# Tuning a nanobody against a helix-turn-helix protein

The target is a helix-turn-helix protein from Alphaproteobacteria.

Target sequence: MTPAEISEARRTLSLTQGQLAAVMGLRGPAAISEWESGKRSPDGRSVRLIEAYLAGYRPGDWPI

Starting nanobody, numbered sequentially: QVQLVESGGRLVQTGGSLRLSCAASGDVDSIKNDGWFRQAPGKEREFVAAILVLYGSTYYADSVAGRFTISRDNAKNTVALQMNSLKPEDTAIYYCAATARSERRGYIQYWGQGTQVTVSS

Here is the predicted structure of the unmutated complex.
Amino acid sequence: MTPAEISEARRTLSLTQGQLAAVMGLRGPAAISEWESGKRSPDGRSVRLIEAYLAGYRPGDWPI
Amino acid sequence: QVQLVESGGRLVQTGGSLRLSCAASGDVDSIKNDGWFRQAPGKEREFVAAILVLYGSTYYADSVAGRFTISRDNAKNTVALQMNSLKPEDTAIYYCAATARSERRGYIQYWGQGTQVTVSS
């Protein structure tokens, strides 16, 4: 996923960077911010999980 | 634009099996993932299963895990839901869904018309 695709996915999901980080089991929004700026690339596990959320998969701690 | 058409819904007995199919047409190269949702009378639409086109990874709601299997034929752009060990609680309208992406529009979710599945006791 490109930085733009990650930002678009998060916007589509209606999540803040902090909320997306939380449902993905990340420490905080810094990882998401670095992905969206292109400073770092997400690993394959993170990409698949974001795409699963886009498909409608929801963990129990989804904020809405 | 993507069009989705479900088929295969019918009446089955508890413990039976059923296979649903969903055919995609239109801008099918834009599809990133496919899924199945269901809606029982008086309930909200709920997630059932998803498959990622690129990775083949599958995801299931807890209520169907181990009983239902989603699969995709990438050459035909068809998605199937194999439903085993059916229960009366599985009675619902089943909807095929696809999430597509375009550079201009971003992520868009498309829905089929639904197919009725009824599980008798």
């Amino acid at each position: 996923m490109t930085p733009a695709e990650i930002s678009e996915a998060r916007r589509t999901l209606s999540l803040t960077q902090g909320q997306l980080a939380a449902v993905m089991g990340l420490r905080g929004p810094a990882a998401i911010s670095e992905w969206e700026s292109g400073k770092r690339s997400p690993d394959g596990r993170s990409v698949r999980l974001i795409e699963a959320y886009l498909a409608g998969y929801r963990p129990g701690d989804w904020p809405i | 634009q993507v069009q989705l058409v479900e088929s295969g819904g019918r009446l089955v007995q508890t413990g039976g099996s059923l296979r649903l199919s969903c055919a995609a047409s239109g801008d099918v190269d834009s599809i990133k993932n496919d899924g199945w949702f269901r809606q029982a009378p008086g309930k909200e639409r709920e997630f059932v299963a998803a498959i990622l086109v690129l990775y083949g990874s599958t995801y299931y709601a807890d209520s169907v895990a181990g009983r239902f299997t989603i699969s995709r034929d990438n050459a035909k752009n068809t998605v199937a839901l194999q439903m085993n060990s059916l229960k009366p609680e599985d009675t619902a309208i089943y909807y095929c869904a696809a999430t597509a992406r375009s550079e201009r529009r971003g992520y868009i979710q498309y829905w089929g018309q639904g197919t009725q599945v009824t599980v008798s006791s």

All structures and binding effects here are computed by a model rather than measured.

## Trial 1

Q: The starting nanobody is the first reference. Its L52 rests on target R48 and E51, and its R101 forms salt bridges with target E5 and E8. What does L52->E + R101->Y do?

A: Predicted binding is weaker. Y101 lies against target E5 and E8, while E52 keeps only target E51. Repulsion between E52 and that glutamate may outweigh new hydrogen bonds from binder N33 and S57.

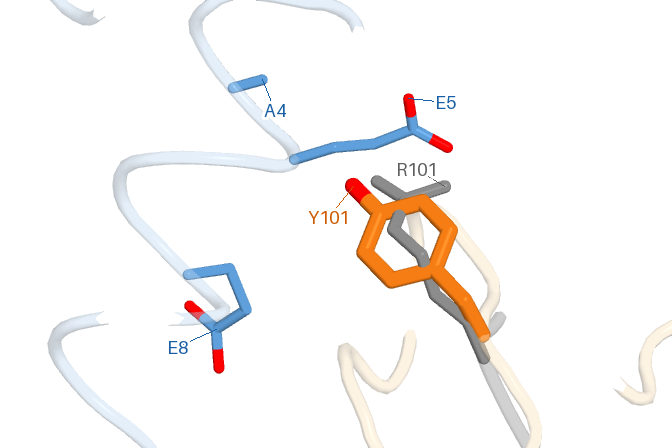
R101->Y, old side chain gray and new orange, with target A4, E5 and E8 in blue. Here and below, any dashes link polar atoms that lie close in one sampled model; the text follows the consensus of the predictions, so the two can differ.

## Trial 2

Q: Binder L52 and Y55 together cover target V47, R48 and E51, T99 hydrogen-bonds to target L54's backbone, and G106 grazes target E8. How does L52->M + Y55->T + T99->N + G106->V fare?

A: It ranks far lower, and the model cannot place it reliably. Losing the Y55 ring may contribute, but no change is isolated.

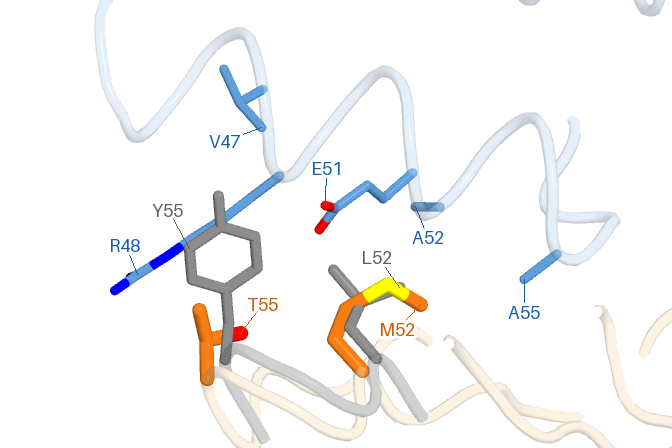
L52->M + Y55->T near target V47, R48 and E51.

## Trial 3

Q: Binder A50 skims target A55, Y59 lies against target A52 and Y57, and R101 and Y107 together cover target E5, E8, A9, T12 and L54. What about A50->M + Y59->M + R101->N + Y107->L?

A: Predicted affinity decreases sharply, and the nanobody shifts. M50 meets target Y57, M59 moves to target Y53, R58 and P59, L107 reaches target E51, and N101 has no stable partner. The lost rings may have anchored the original orientation.

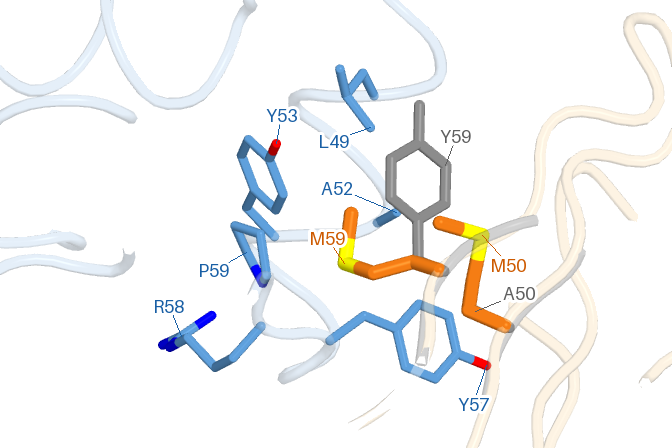
Y59->M + A50->M near target Y53 and Y57, with the old binder overlaid on the new pose.

## Trial 4

Q: Binder L52 contacts target R48 and E51, and Y59 contacts target A52 and Y57. What follows from L52->M + Y59->N?

A: Predicted binding is much weaker, with no dependable pose. Small, polar asparagine is probably a poor substitute for the ring, though methionine may share the blame.

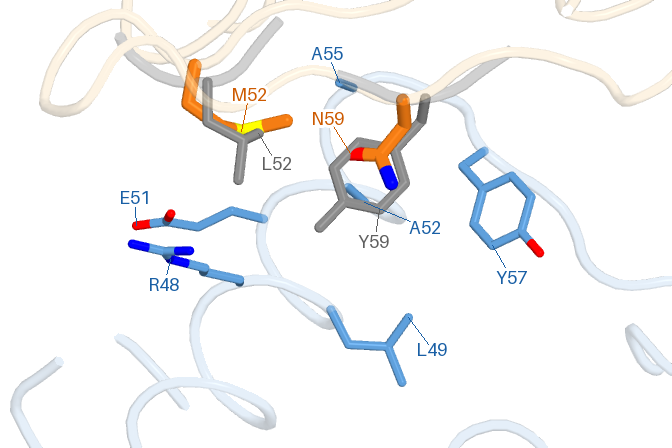
L52->M + Y59->N near target R48, E51, A52 and Y57.

## Trial 5

Q: Binder N33 hydrogen-bonds to target E51's backbone, Y55 and Y59 span target V47, R48, A52 and Y57, and G106 brushes target E8. Where does N33->T + Y55->H + Y59->R + G106->T rank?

A: Far lower, and its placement is uncertain. Replacing both tyrosines with more polar residues plausibly removes useful packing.

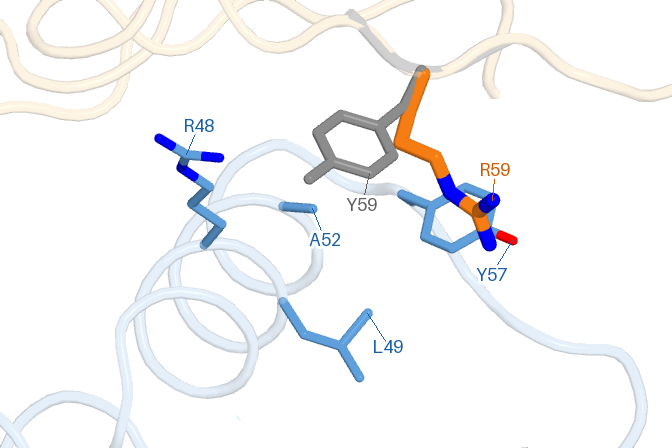
Y59->R near target R48, A52 and Y57, overlaid on the reference pose.

## Trial 6

Q: Binder T99 bonds to target L54's backbone, while Y107 covers target E8, A9, T12 and L54. What does T99->S + Y107->I do?

A: It is predicted to diminish binding greatly. S99 loses the hydrogen bond, and I107 loses target T12 but gains a backbone hydrogen bond with target E8. Binder R101 trades target E8 for E51, and binder Y55 leaves target V47. The smaller side chains may let the interface slip.

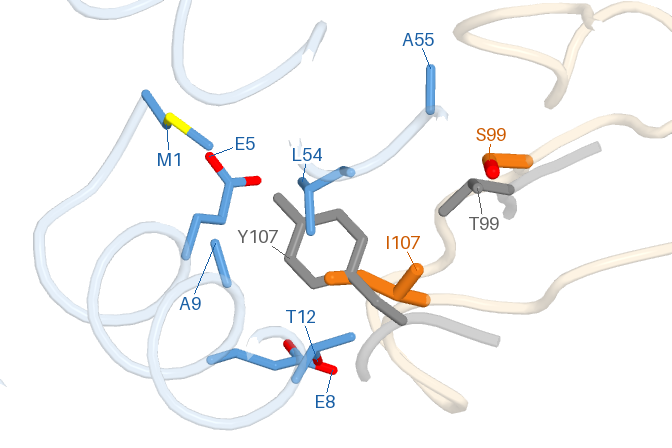
Y107->I + T99->S near target E8, A9, T12 and L54.

## Trial 7

Q: Binder K32 just reaches target E51, and R101 pairs with target E5 and E8. How does K32->R + R101->Y compare?

A: It ranks higher and becomes the reference. R32 forms salt bridges with target E5 and E51, while Y101 rests on target E5 and E8. The pair seems to add a ring while keeping positive charge near this acidic patch.

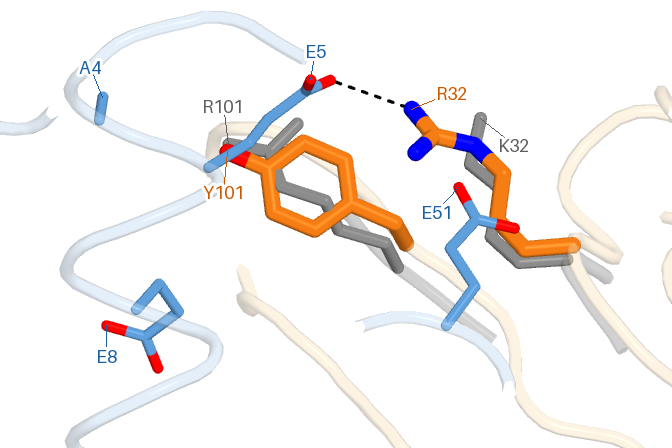
R101->Y + K32->R near target E5, E8 and E51.

## Trial 8

Q: Binder N33 bonds to target E51's backbone and touches target A55, and Y55 sits on target V47 and R48. What about N33->V + Y55->F?

A: Predicted affinity decreases. Both positions keep their neighbours, but V33 lacks the hydrogen bond and binder R32 loses its bridge to target E51. Those polar losses may contribute, as may valine's branched shape.

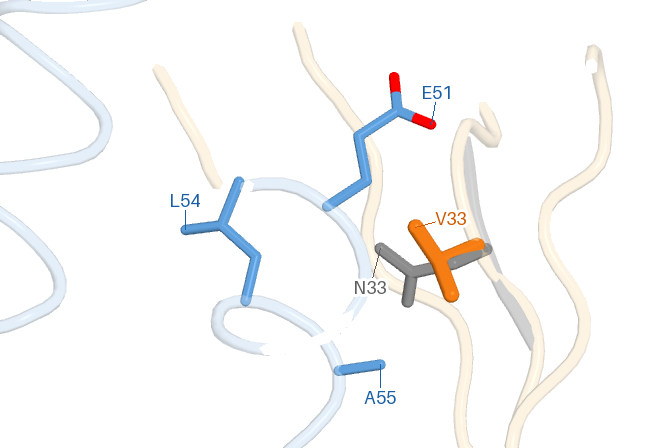
N33->V near target E51, L54 and A55.

## Trial 9

Q: Binder R32 bridges target E5 and E51, Y55 and Y59 span target V47, R48, A52 and Y57, and Y107 meets target E8, A9 and L54. What comes of R32->Y + Y55->D + Y59->L + Y107->N?

A: Predicted binding is far weaker, and no clear pose emerges. Removing three interface rings at once probably sacrifices too much packing.

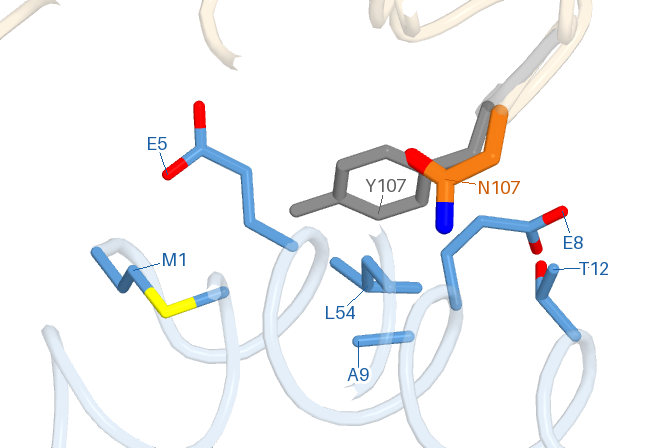
Y107->N near target E8, A9 and L54, overlaid on the reference pose.

## Trial 10

Q: Binder Y107 contacts target E8, A9 and L54, while Q109 skims target L54 and A55. What does Y107->W + Q109->R do?

A: It is predicted to boost binding, and both changes carry forward. W107 keeps those contacts, adds target M1 and E5, and hydrogen-bonds to the latter's backbone. R109 bonds to target L54's backbone. The larger ring and longer side chain apparently outweigh binder R32 losing target E51.

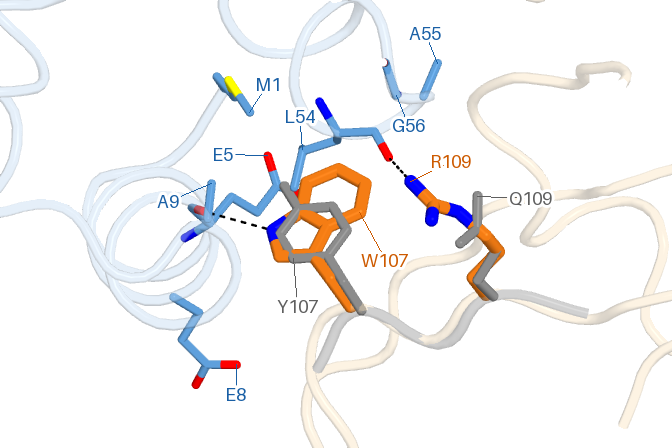
Y107->W + Q109->R near target M1, E5 and L54.

## Trial 11

Q: Binder Y59 rests on target A52 and Y57, and Y101 on target E5. How does Y59->N + Y101->S fare?

A: Predicted affinity decreases steeply, leaving no trustworthy pose. As in trial 4, asparagine at binder position 59 is a suspect, though again it is not tested alone.

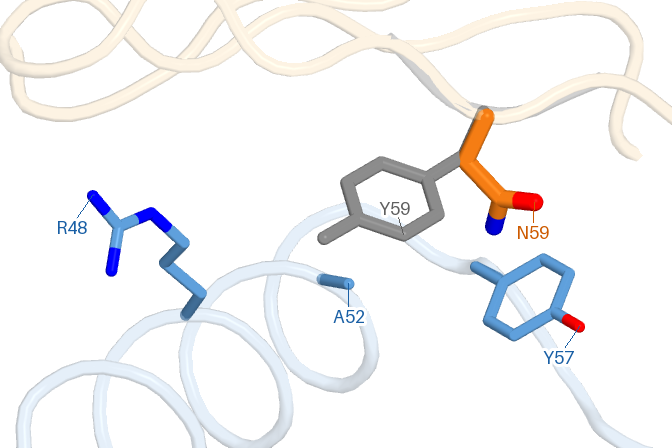
Y59->N near target A52 and Y57, overlaid on the reference pose.

## Trial 12

Q: Binder N33 bonds to target E51's backbone, and L52 touches target R48 and E51. Where does N33->D + L52->F rank?

A: Much lower. D33 loses the bond, F52 trades target R48 for A52, and binder Y55 leaves target V47, although binder R109 gains a bond to target A55's backbone. Negative charge near target E51 and extra bulk could both hurt.

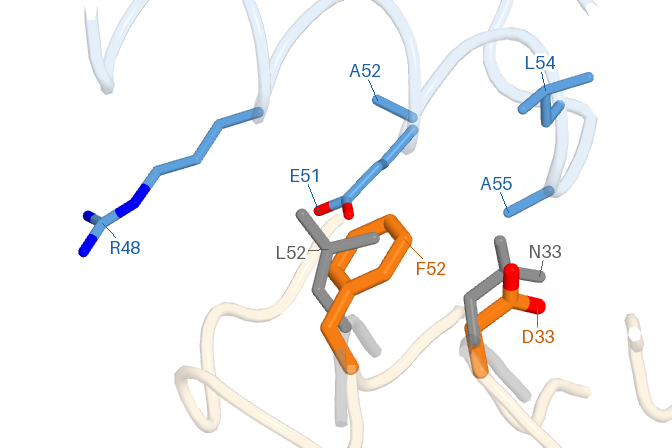
L52->F + N33->D near target R48, E51 and A52.

## Trial 13

Q: Binder R32 pairs with target E5, Y55 covers target V47 and R48, S57 grazes target R48, and W107 spans target M1, E5, E8, A9 and L54. What about R32->N + Y55->T + S57->N + W107->Y?

A: Predicted binding is much weaker, and the model settles on no clear arrangement. Shrinking two aromatic residues is a plausible cause, with no contacts to confirm it.

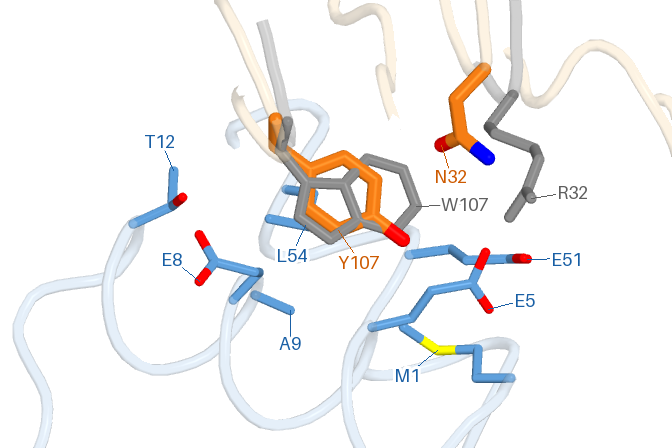
W107->Y + R32->N near target E5, E8 and E51.

## Trial 14

Q: Binder R32 and Y101 meet target E5, L52 meets target R48 and E51, and Y59 meets target A52 and Y57. What follows from R32->V + L52->V + Y59->W + Y101->F?

A: It ranks far lower. W59 adds target L49 and F101 adds target E8, but V32 has no salt bridge, V52 loses target R48, and binder Y55 loses target V47. Disturbed packing along that helix may be the main cost.

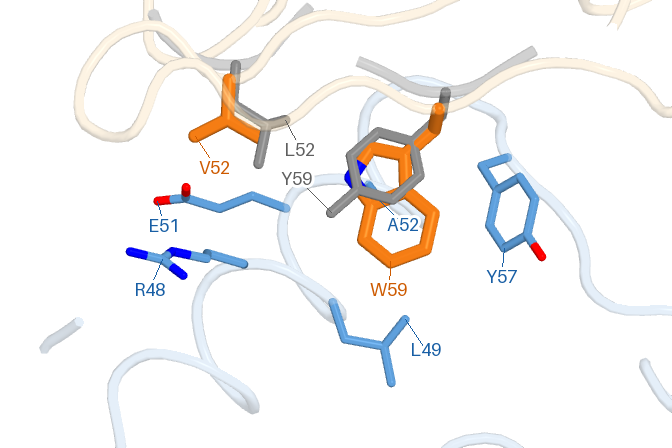
Y59->W + L52->V near target R48, L49 and Y57.

## Trial 15

Q: Binder V28 and L54 have no stable target partners, N33 bonds to target E51's backbone, and T99 now only brushes target L54 and A55. What does V28->I + N33->A + L54->K + T99->V do?

A: Predicted affinity increases, making this the reference. V99 settles against target L54, A33 gives up the hydrogen bond, and I28 and K54 make no lasting contact. A better hydrophobic match at V99 is a likely reason, but the four effects cannot be separated.

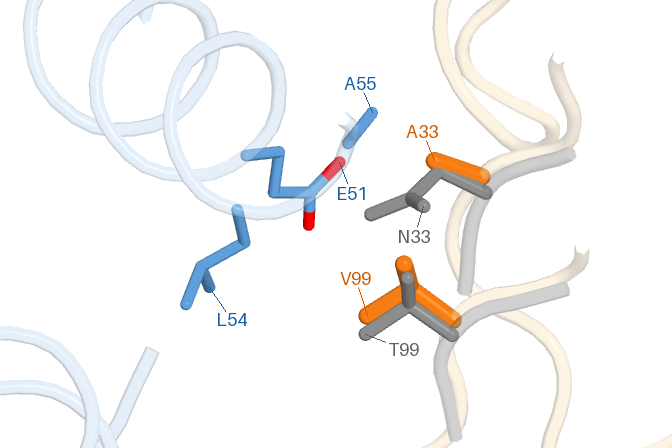
N33->A + T99->V near target E51, L54 and A55.

## Trial 16

Q: Binder Y101 now lies on target E5 and E8 and hydrogen-bonds to the latter, which binder G106 grazes. How does Y101->F + G106->S compare?

A: It ranks about the same, so the reference stays. F101 keeps the packing without the bond, and S106 remains peripheral. The ring appears to matter more than its hydroxyl.

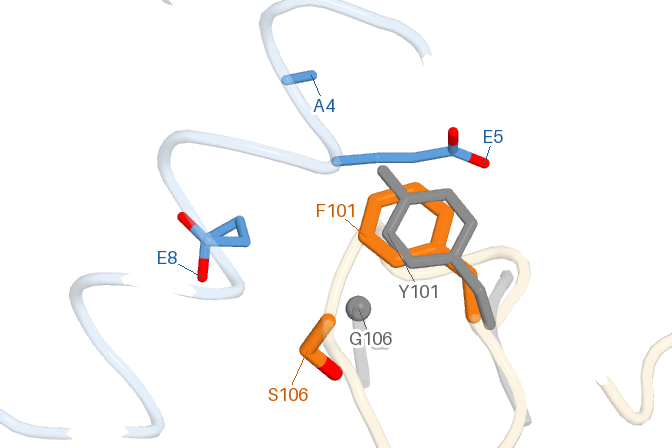
Y101->F + G106->S near target A4, E5 and E8.

## Trial 17

Q: Binder R32 bridges target E5, S57 skims target R48, V99 touches target L54, and Y101 bonds to target E8. What comes of R32->M + S57->L + V99->I + Y101->F?

A: It is predicted to diminish binding. L57 presses on target R48 and I99 adds target A55, but the salt bridge and hydrogen bond disappear, and binder Y55 leaves target V47. The added bulk may nudge that ring away.

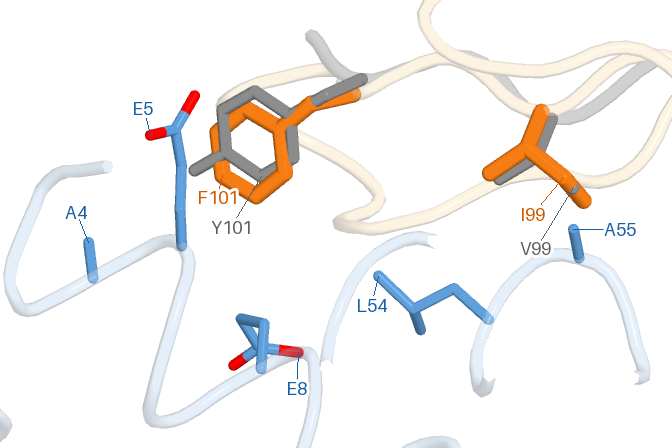
Y101->F + V99->I near target E5, E8, L54 and A55.

## Trial 18

Q: Binder R32 pairs with target E5, and Y59 rests on target A52 and Y57. What about R32->S + Y59->F?

A: Predicted affinity is essentially unchanged, and the reference stands. F59 keeps both contacts, while S32 merely brushes target E51. This suggests that the hydroxyl and the salt bridge are both dispensable here.

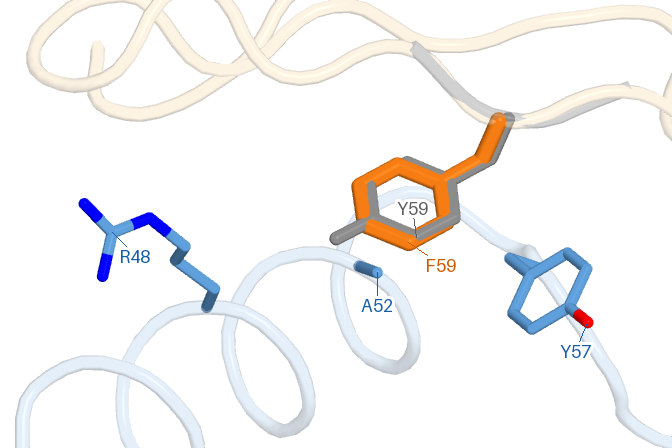
Y59->F near target R48, A52 and Y57.

## What the target wants

The best design, from trial 15, ranks far higher than the start and has a confidently predicted interface. It carries V28->I + K32->R + N33->A + L54->K + T99->V + R101->Y + Y107->W + Q109->R.

Its sequence: QVQLVESGGRLVQTGGSLRLSCAASGDIDSIRADGWFRQAPGKEREFVAAILVKYGSTYYADSVAGRFTISRDNAKNTVALQMNSLKPEDTAIYYCAAVAYSERRGWIRYWGQGTQVTVSS

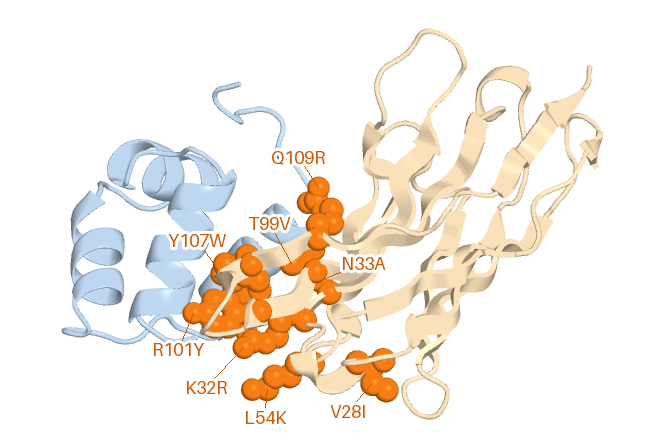
The final complex, target pale blue and binder pale orange, with changed side chains as orange spheres.

The predictions favor aromatic rings laid against the target's helices. In CDR3, that means W107 across target M1, E5, E8, A9 and L54, and tyrosine or phenylalanine at 101 over target E5 and E8. Binder V99 offers target L54 a small hydrophobic partner, while binder R109 bonds to that leucine's backbone.

In CDR2, they favor leucine at 52 against target R48 and E51, Y55 on target V47 and R48, and tyrosine or phenylalanine at 59 against target A52 and Y57. Framework F47, never varied, covers target A55, G56 and Y57. Binder R32 complements target E5 but seems optional, and binder position 33 accepts asparagine or alanine.

Since changes always come in groups, the cautions are inferences. The predictions disfavor replacing interface rings with small or polar residues, placing acids at binder positions 33 or 52 beside target E51, and making changes that pull binder Y55 off target V47.